The target is 3-aminobutyryl-CoA ammonia-lyase from Actinomycetota, possibly a single domain of it.

Target sequence: MIGLTVSHRRYVAHAHYGGGLVDGAYALALFGDVATEVCIRTDGDEGLFAGYADVRFLAPVRAGDVVEATAVVVAAGTRSRRLDLRLTVLCRARRDLRPSAAEVLDPPLLAVTATGTVVVPIGHPHGPTEVGKEGNATKEKANPG

Starting minibinder: MKNLEYLTIEGLEELLGLMEENIASIAQSVKEMAELAKENPMYESQLRTLQGIFRGNASNYADAMAEYLKQKAEAEAQ

In silico complex, binder last:
């Protein structure tokens, strides 16, 4: 479904490097999570994450950030879904002001972008040609779709 | 990559084409980031991440190609 959007928010509790910096792989983990939910919503399957293209690191992510990972379906083939992936920083610690100070960023800061490719398998008819059980048979998708 | 056997030959062809594009894109990103990291160590983490993405894309491609070749061979034996 073109335009389907999934977002997850996270408070970034831990740095990976000095200066509070967070490893680039952090964004990828969050992108995997939103991509999985996309596939569940489009296809009832967690999907297969096939890879990334056009990954750009535009700003650092730091411990003390509140970030939002967003996936938007921008193209769909028969079994493939192409995702526009973005990580934005919504809030950021201001330790320069006070140890616990923070601010809301307006506009949010675009930190990472990528294109993701996911594929959804076709259910192979391994034996559910029947289903036999009445409960299941009566609950099978009636087709109006 | 798991569950590749649930894709058809046509699905695998679609996937392989997309993966080839992804690999080319990431290879360029690694090259560009490697130049930046030579000048500024703050980019070393980003370079490592891109290298990891490249390896992951390549590994997924190898898996998909293997399944594709397997299914092609099975279809030709029919």

All structures and outcomes described here come from computation, and none has been measured in an experiment.

Trial 1 applies p.Glu14Arg + p.Leu18Ile to the starting design, our first reference. Both positions lie in the binder's first helix, where Glu14 hydrogen-bonds to target Ser80 and the Arg79 backbone, and Leu18 rests on target Thr117. The pair ranks lower and is dropped. Ile18 still reaches Thr117, but Arg14 makes neither hydrogen bond, and the salt bridge from binder Glu21 to target Arg82 disappears. A positive charge probably sits poorly near these target arginines, though either swap could be responsible.

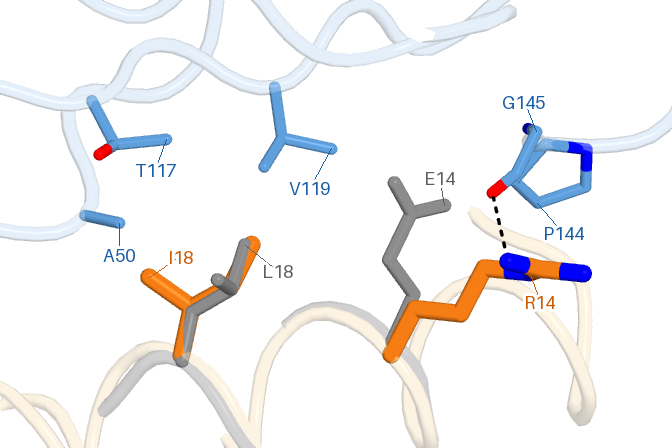
The p.Glu14Arg + p.Leu18Ile swaps, with the old binder laid onto the new pose, old side chains gray, new ones orange, and target residues including Ala50, Thr117 and Val119 blue. These views use one predicted model apiece and draw its polar contacts as dashes; the text goes by what most predictions agree on, which may be fewer bonds.

Trial 2 is p.Asn22Asp, at a first-helix residue that lies against target Tyr52. It is predicted to improve binding and becomes the reference. Asp22 keeps that contact, extends to target Ala53, and adds a salt bridge with Arg82 and a hydrogen bond to Thr117. The two side chains are nearly the same size, so the likely gain is chemical: a carboxylate can pair with the arginine while accepting a hydrogen bond from the threonine.

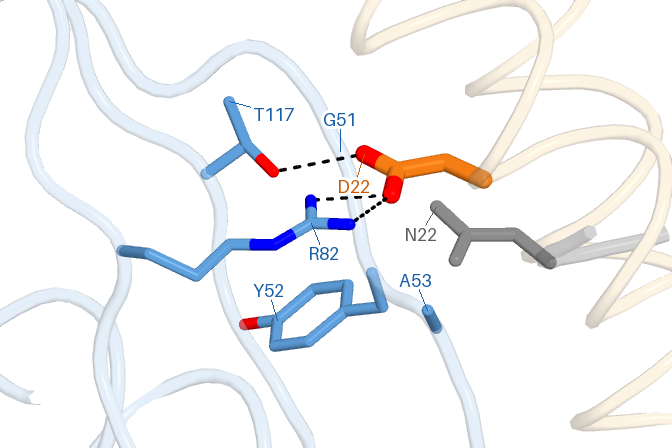
The p.Asn22Asp swap among target Tyr52, Ala53, Arg82 and Thr117.

Trial 3 combines p.Tyr6Phe + p.Ile26Trp. Tyr6, in the binder's opening loop, runs along target Pro121 to Pro125 and pairs its backbone with that of Ile122. Ile26, in the first helix, nestles against target Tyr52, Ala53 and Val55. This design ranks far lower. Phe6 only grazes the target, Trp26 trades its packing for a hydrogen bond to the Tyr52 backbone, and binder Asp22 loses its bond to target Thr117. Tryptophan may be the wrong shape here, but the loop swap could also contribute.

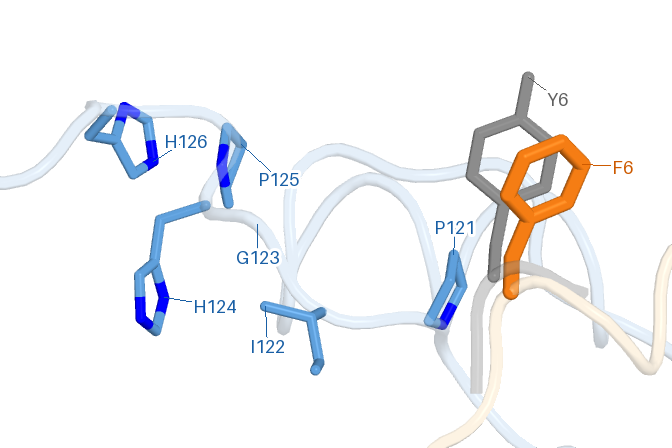
The p.Tyr6Phe swap beside target Pro121 through His126.

In trial 4, p.Asn3Gly + p.Ser45His, both old residues are peripheral. Asn3 in the opening loop brushes target Leu48, and Ser45 in the second helix skims target Tyr17 and Asp23. The result ranks higher, and both swaps enter the reference. Gly3 still makes little contact, whereas His45 settles against Tyr17. The larger side chain may help by reaching that aromatic ring, or glycine may let the loop relax; their effects cannot be separated here.

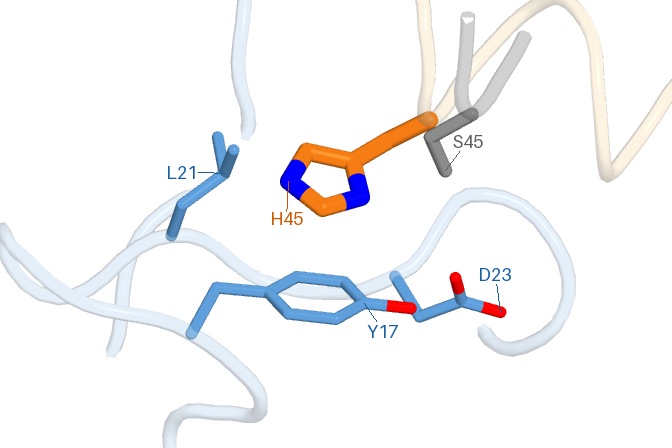
The p.Ser45His swap with target Tyr17, Leu21 and Asp23.

Trial 5 makes p.Gly11Asp + p.Leu69Glu. Gly11, early in the first helix, hardly meets target Arg79, and Leu69, in the second, has no lasting target contact. Binding is predicted to improve, making this the new reference. Asp11 lies along Arg79 and forms a salt bridge with it, although binder Glu14 gives up its hydrogen bonds to the nearby target backbone. Glu69 stays out of the interface, so the new charge pair is the more plausible cause, though it is not tested alone.

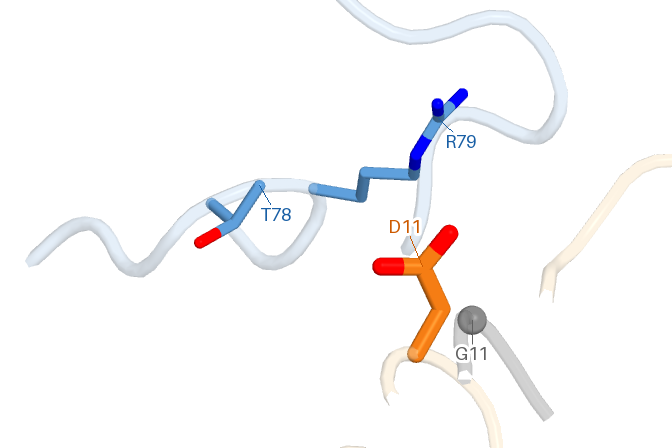
The p.Gly11Asp swap next to target Thr78 and Arg79.

Trial 6, p.Ile26Leu, changes only the residue seated on target Tyr52, Ala53 and Val55. The prediction is that it severely impairs binding. Leu26 holds on to Tyr52 alone, and binder Ser25 loses its packing against Ala53. Leucine matches isoleucine in size and is similarly hydrophobic, which points to shape: branching close to the backbone seems to let isoleucine cover this patch.

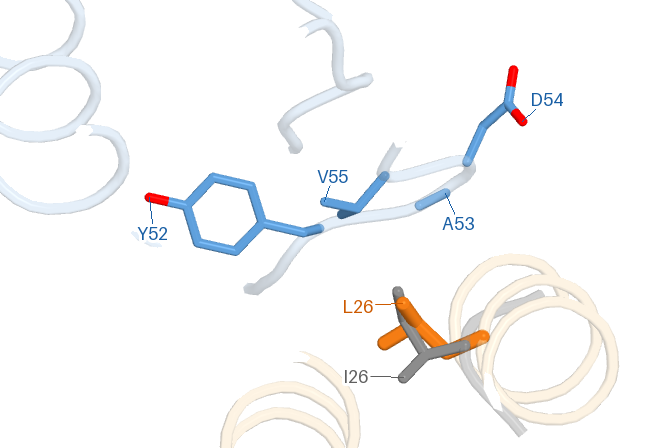
The p.Ile26Leu swap against target Tyr52 through Val55.

Trial 7 pairs p.Met19Trp + p.Ile26Phe in the first helix, where Met19 touches target Ala50 and Ile26 covers the same patch as before. It ranks far lower than the reference. Both rings find partners: Trp19 contacts Ala50 and hydrogen-bonds to its backbone, while Phe26 spans target Tyr52 to Val55. However, binder Leu18 leaves target Thr117, and binder Glu21 loses its bridge to target Arg82. The rings may make their contacts at the price of shifting the helix.

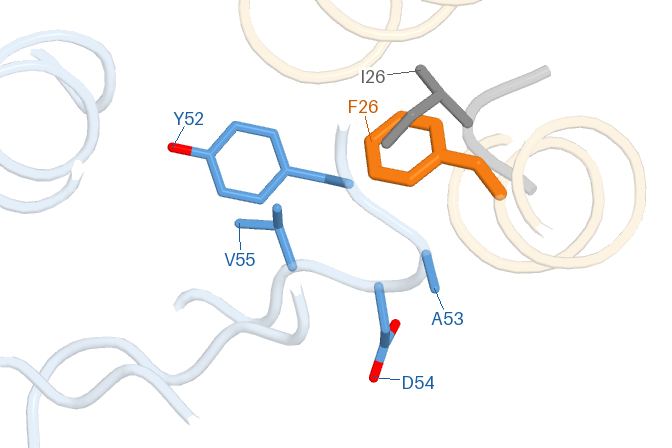
The p.Ile26Phe swap against target Tyr52 through Val55.

Trial 8 is p.Leu15Glu + p.Asn57Ser. From the first helix, Leu15 presses on target Val119; from the second, Asn57 lies over target Gly51 and hydrogen-bonds to the Tyr52 backbone. Together the swaps are predicted to impair binding greatly. Glu15 remains on Val119, putting a charge against a nonpolar side chain, and Ser57 appears too short to make the hydrogen bond to the strand. Either could be costly.

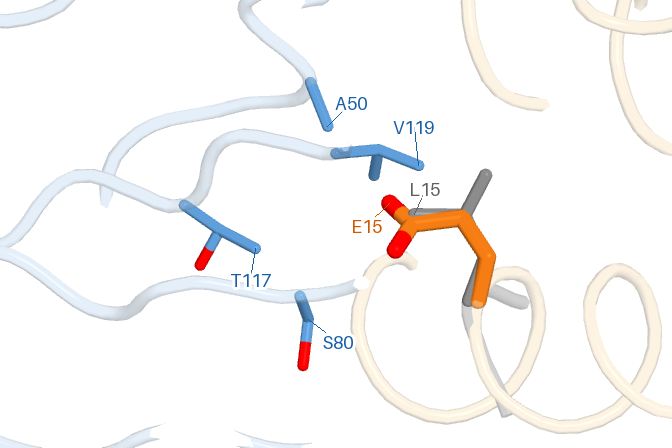
The p.Leu15Glu swap with target Ala50, Ser80, Thr117 and Val119.

Trial 9, p.Gln71Ser, alters a residue late in the second helix that has no regular partner on the target. The ranking is essentially unchanged, and the reference keeps Gln71. Serine finds no partner either, consistent with a position outside the interface.

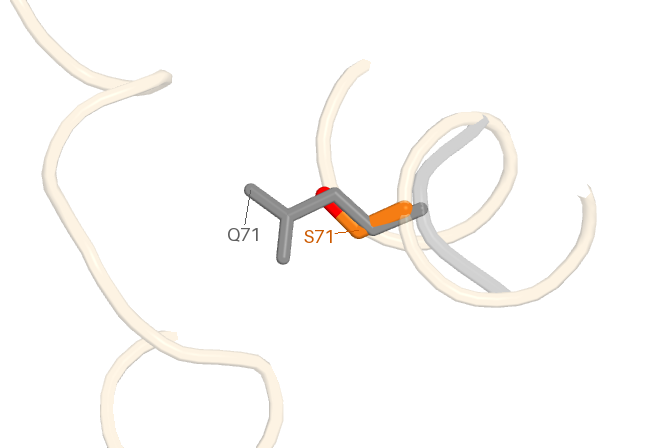
The p.Gln71Ser swap, with the old binder laid onto the new pose and no target residue near enough to draw.

Trial 10 introduces p.Ser25Tyr in the first helix, where serine sits against target Ala53 and hydrogen-bonds to the Asp54 backbone. The variant ranks far lower. Tyr25 retains the Ala53 contact but not the hydrogen bond. Although both residues carry a hydroxyl, tyrosine presumably holds its own too far out to meet a backbone that passes so close.

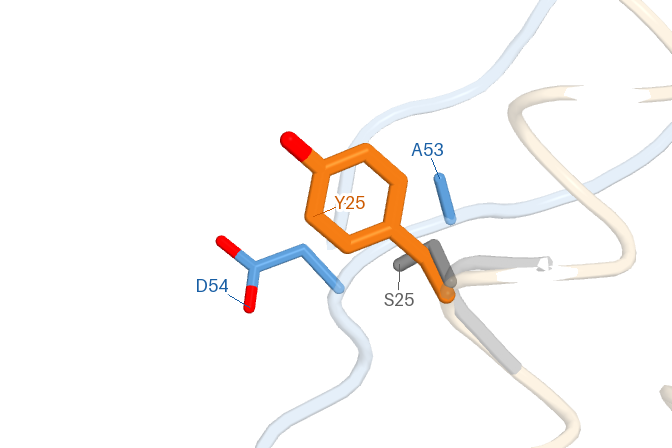
The p.Ser25Tyr swap beside target Ala53 and Asp54.

In trial 11, p.Leu4Trp + p.Thr49Tyr, the old Leu4 leans from the opening loop onto target Leu48, and Thr49 in the second helix meets target Gly24 and Phe57. The combination is predicted to impair binding. Both new residues keep those partners, with Trp4 adding target Ala50 and Tyr49 a hydrogen bond to the Gly24 backbone. Meanwhile binder Met1 and Leu7 lose their hold on target Leu48 and Pro121, respectively. The extra bulk may be displacing useful loop contacts.

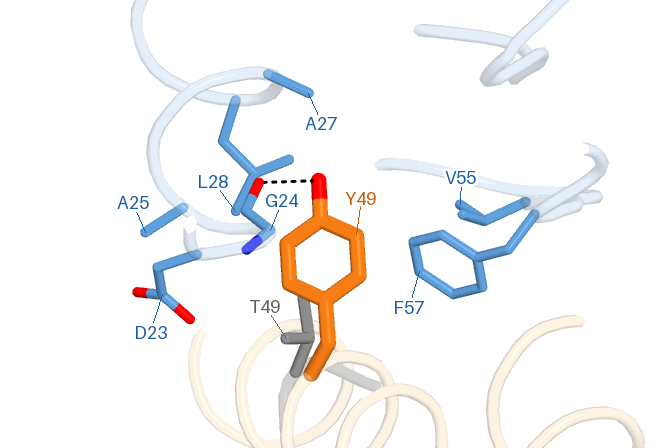
The p.Thr49Tyr swap among target residues including Gly24, Leu28 and Phe57.

Trial 12 brings p.Gly3Tyr + p.Leu18Met. Gly3 has only glancing contact with target Leu48 and Pro121, while Leu18 rests on target Thr117. The design ranks lower. Yet Tyr3 spreads across target residues including Leu48 and Pro121, hydrogen-bonding to Asp45 and the Val119 backbone, and Met18 adds target Ser80 and Arg82. Binder Leu7 does come away from Pro121, but the contacts give no clear explanation.

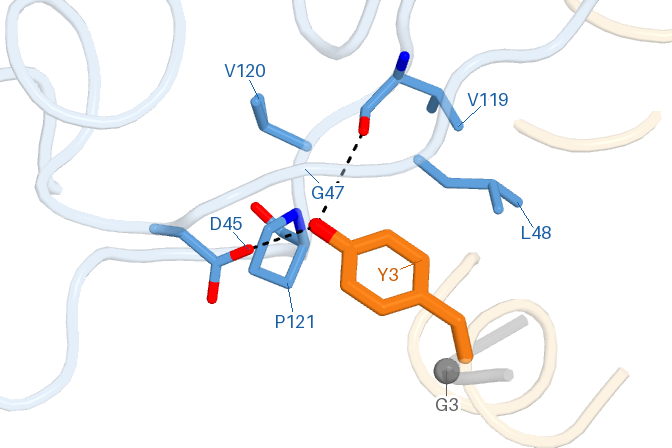
The p.Gly3Tyr swap with target Asp45, Leu48, Val119 and Pro121.

Trial 13 is p.Thr49Val, at the residue touching target Gly24 and Phe57. Predicted binding stays about the same, so Thr49 remains. Valine has nearly the same shape and keeps both partners, suggesting that the threonine hydroxyl contributes little.

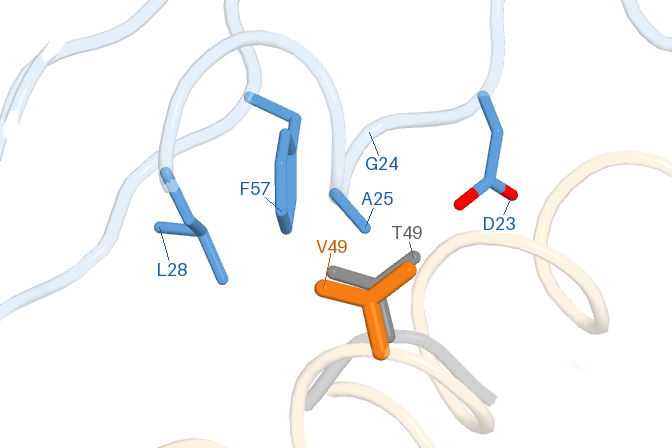
The p.Thr49Val swap near target Gly24, Leu28 and Phe57.

Trial 14, p.Gln71His, returns to the second-helix glutamine with no persistent target contact. It ranks about level with the reference and is not adopted. Histidine, like serine, forms nothing lasting, so this position appears tolerant.

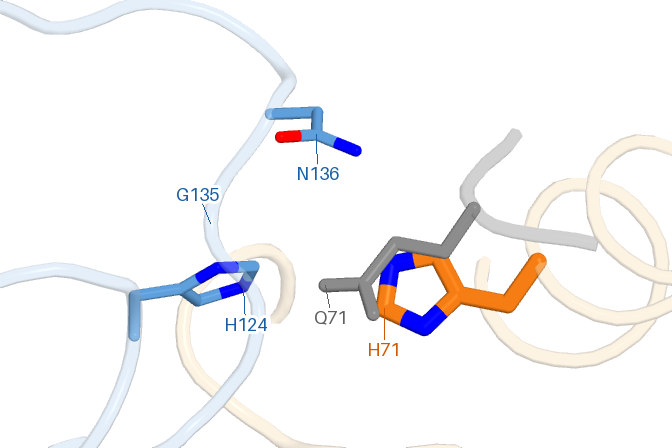
The p.Gln71His swap with target His124, Gly135 and Asn136.

Trial 15 joins p.Ile26Leu + p.Thr49Asn, replacing the isoleucine on target Tyr52, Ala53 and Val55 and the threonine on target Gly24 and Phe57. It is predicted to impair binding sharply. Asn49 preserves the threonine's contacts, but Leu26 now holds only Val55, and binder Ser25 again slips off Ala53. Since p.Ile26Leu alone already ranks far lower, it probably accounts for the drop.

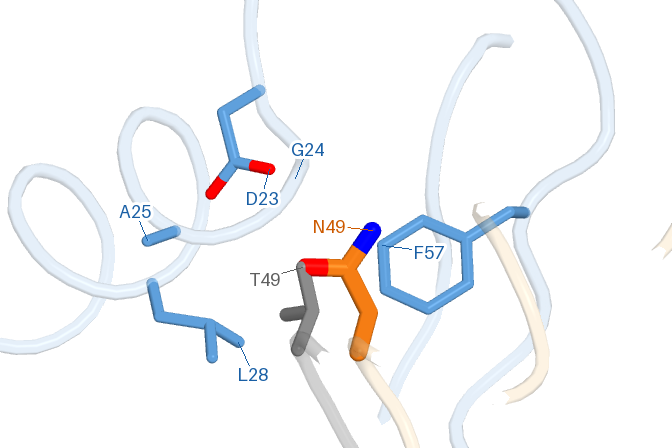
The p.Thr49Asn swap near target Gly24, Leu28 and Phe57.

Trial 16 changes the opening loop with p.Glu5Gln + p.Leu7His. Glu5 has no stable partner, whereas Leu7 tucks among target Arg79, Val119 and Pro121. This pair ranks lower. His7 contacts target Val119, Val120 and Pro121 but no longer Arg79, and Gln5 remains unengaged. A polar ring may suit this largely nonpolar spot less well than leucine, though losing the charge of Glu5 could also matter.

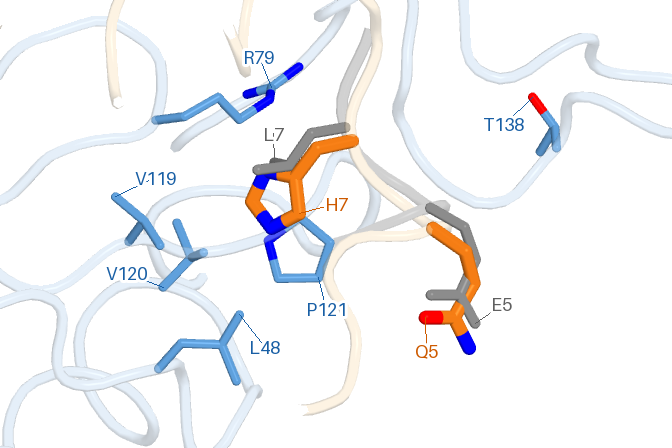
The p.Glu5Gln + p.Leu7His swaps with target Arg79, Val119, Val120 and Pro121.

Trial 17, p.Lys2Met, concerns a loop residue that just brushes target Leu48. No real change in binding is predicted, and Lys2 stays. Methionine makes the same faint contact, apparently too little for its hydrophobicity to count.

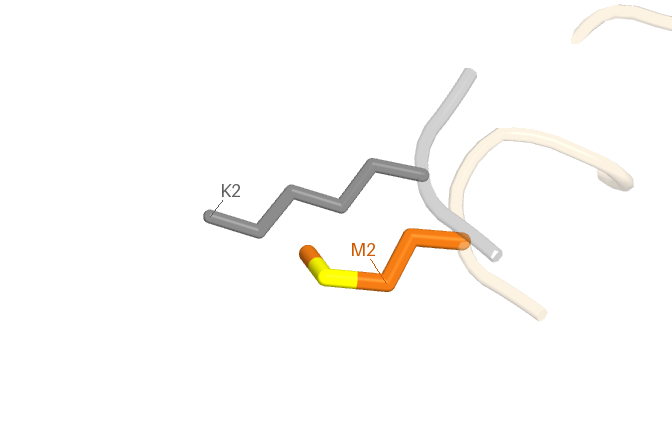
The p.Lys2Met swap, with no target residue close enough to show.

Trial 18 makes p.Glu44Gln + p.His45Ser in the second helix, where Glu44 has no consistent target contact and His45 lies against target Tyr17. The ranking hardly moves, and the reference stands. Gln44 stays free, while Ser45 returns to skimming target Tyr17 and Asp23. This suggests that the histidine contact is dispensable, and cautions against crediting it with the gain in trial 4.

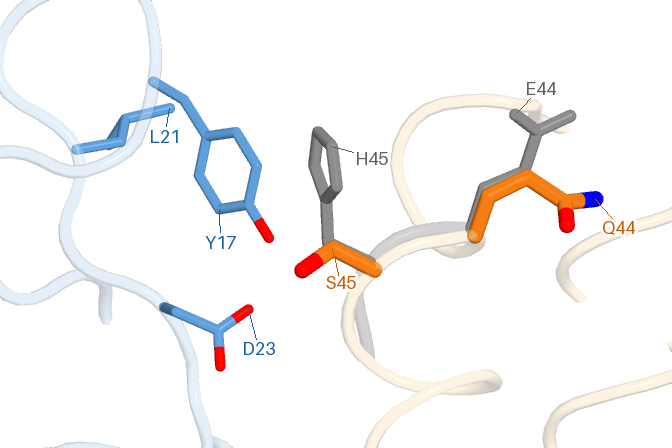
The p.Glu44Gln + p.His45Ser swaps with target Tyr17, Leu21 and Asp23.

Trial 19 is p.Ile53Phe, at a second-helix residue set among target Leu28, Tyr52 and Val55. It ranks far lower and is discarded. Phe53 keeps only Leu28, and binder Leu4 also loses target Leu48. A flat, rigid ring probably cannot fit the hydrophobic space that isoleucine occupies.

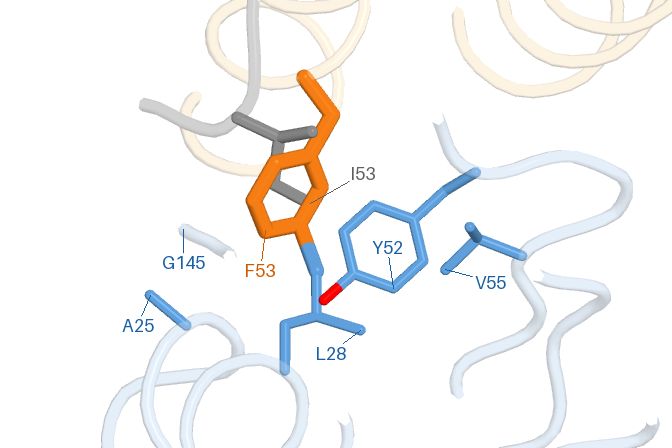
The p.Ile53Phe swap among target Ala25, Leu28, Tyr52 and Val55.

The best design overall is the reference from trial 5, carrying p.Asn3Gly + p.Gly11Asp + p.Asn22Asp + p.Ser45His + p.Leu69Glu. It ranks far higher than the start, and its interface is predicted with confidence.

Its sequence: MKGLEYLTIEDLEELLGLMEEDIASIAQSVKEMAELAKENPMYEHQLRTLQGIFRGNASNYADAMAEYEKQKAEAEAQ

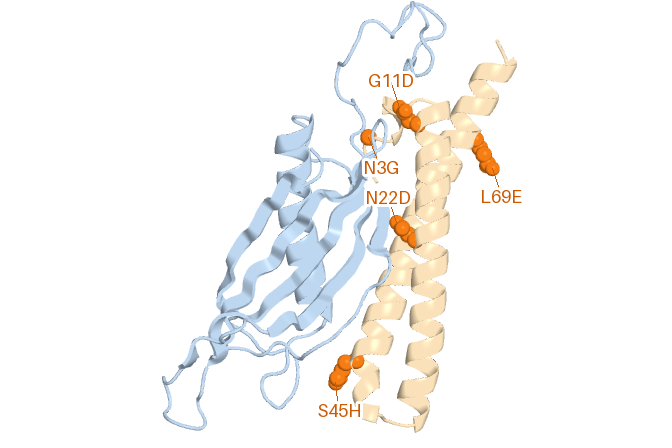
The whole final complex, with the target pale blue, the binder pale orange and the side chains that differ from the start as orange spheres.

For this target, the predictions favor a closely fitted aliphatic center. Binder Ile26 and Ile53 converge on target Tyr52 and Val55, and every design replacing either ranks far lower, even with leucine at position 26. Around them, polar side chains of the right length meet the target backbone: binder Ser25 reaches target Asp54, and binder Asn57 reaches target Tyr52, though the evidence for Asn57 comes from a paired swap.

The predictions also favor acidic residues facing target Arg79 and Arg82. Binder Asp22 is the clearest case, with Asp11, Glu14 and Glu21 fitting the same pattern. Leucine seems worth keeping at binder positions 7, 15 and 18, over target Thr117, Val119 and Pro121, although each is changed only alongside another swap. Binder position 49 accepts threonine or valine, and the swaps tried at 2, 44 and 71 make little difference.

The main thing to avoid is added aromatic bulk at the interface: every design introducing tryptophan, phenylalanine or tyrosine ranks lower, even when the ring gains contacts. A positive charge near the target arginines and a negative one against target Val119 also look unfavorable. Predicted binding is best served by preserving the snug hydrophobic fit and adding short acidic side chains where a target arginine is within reach.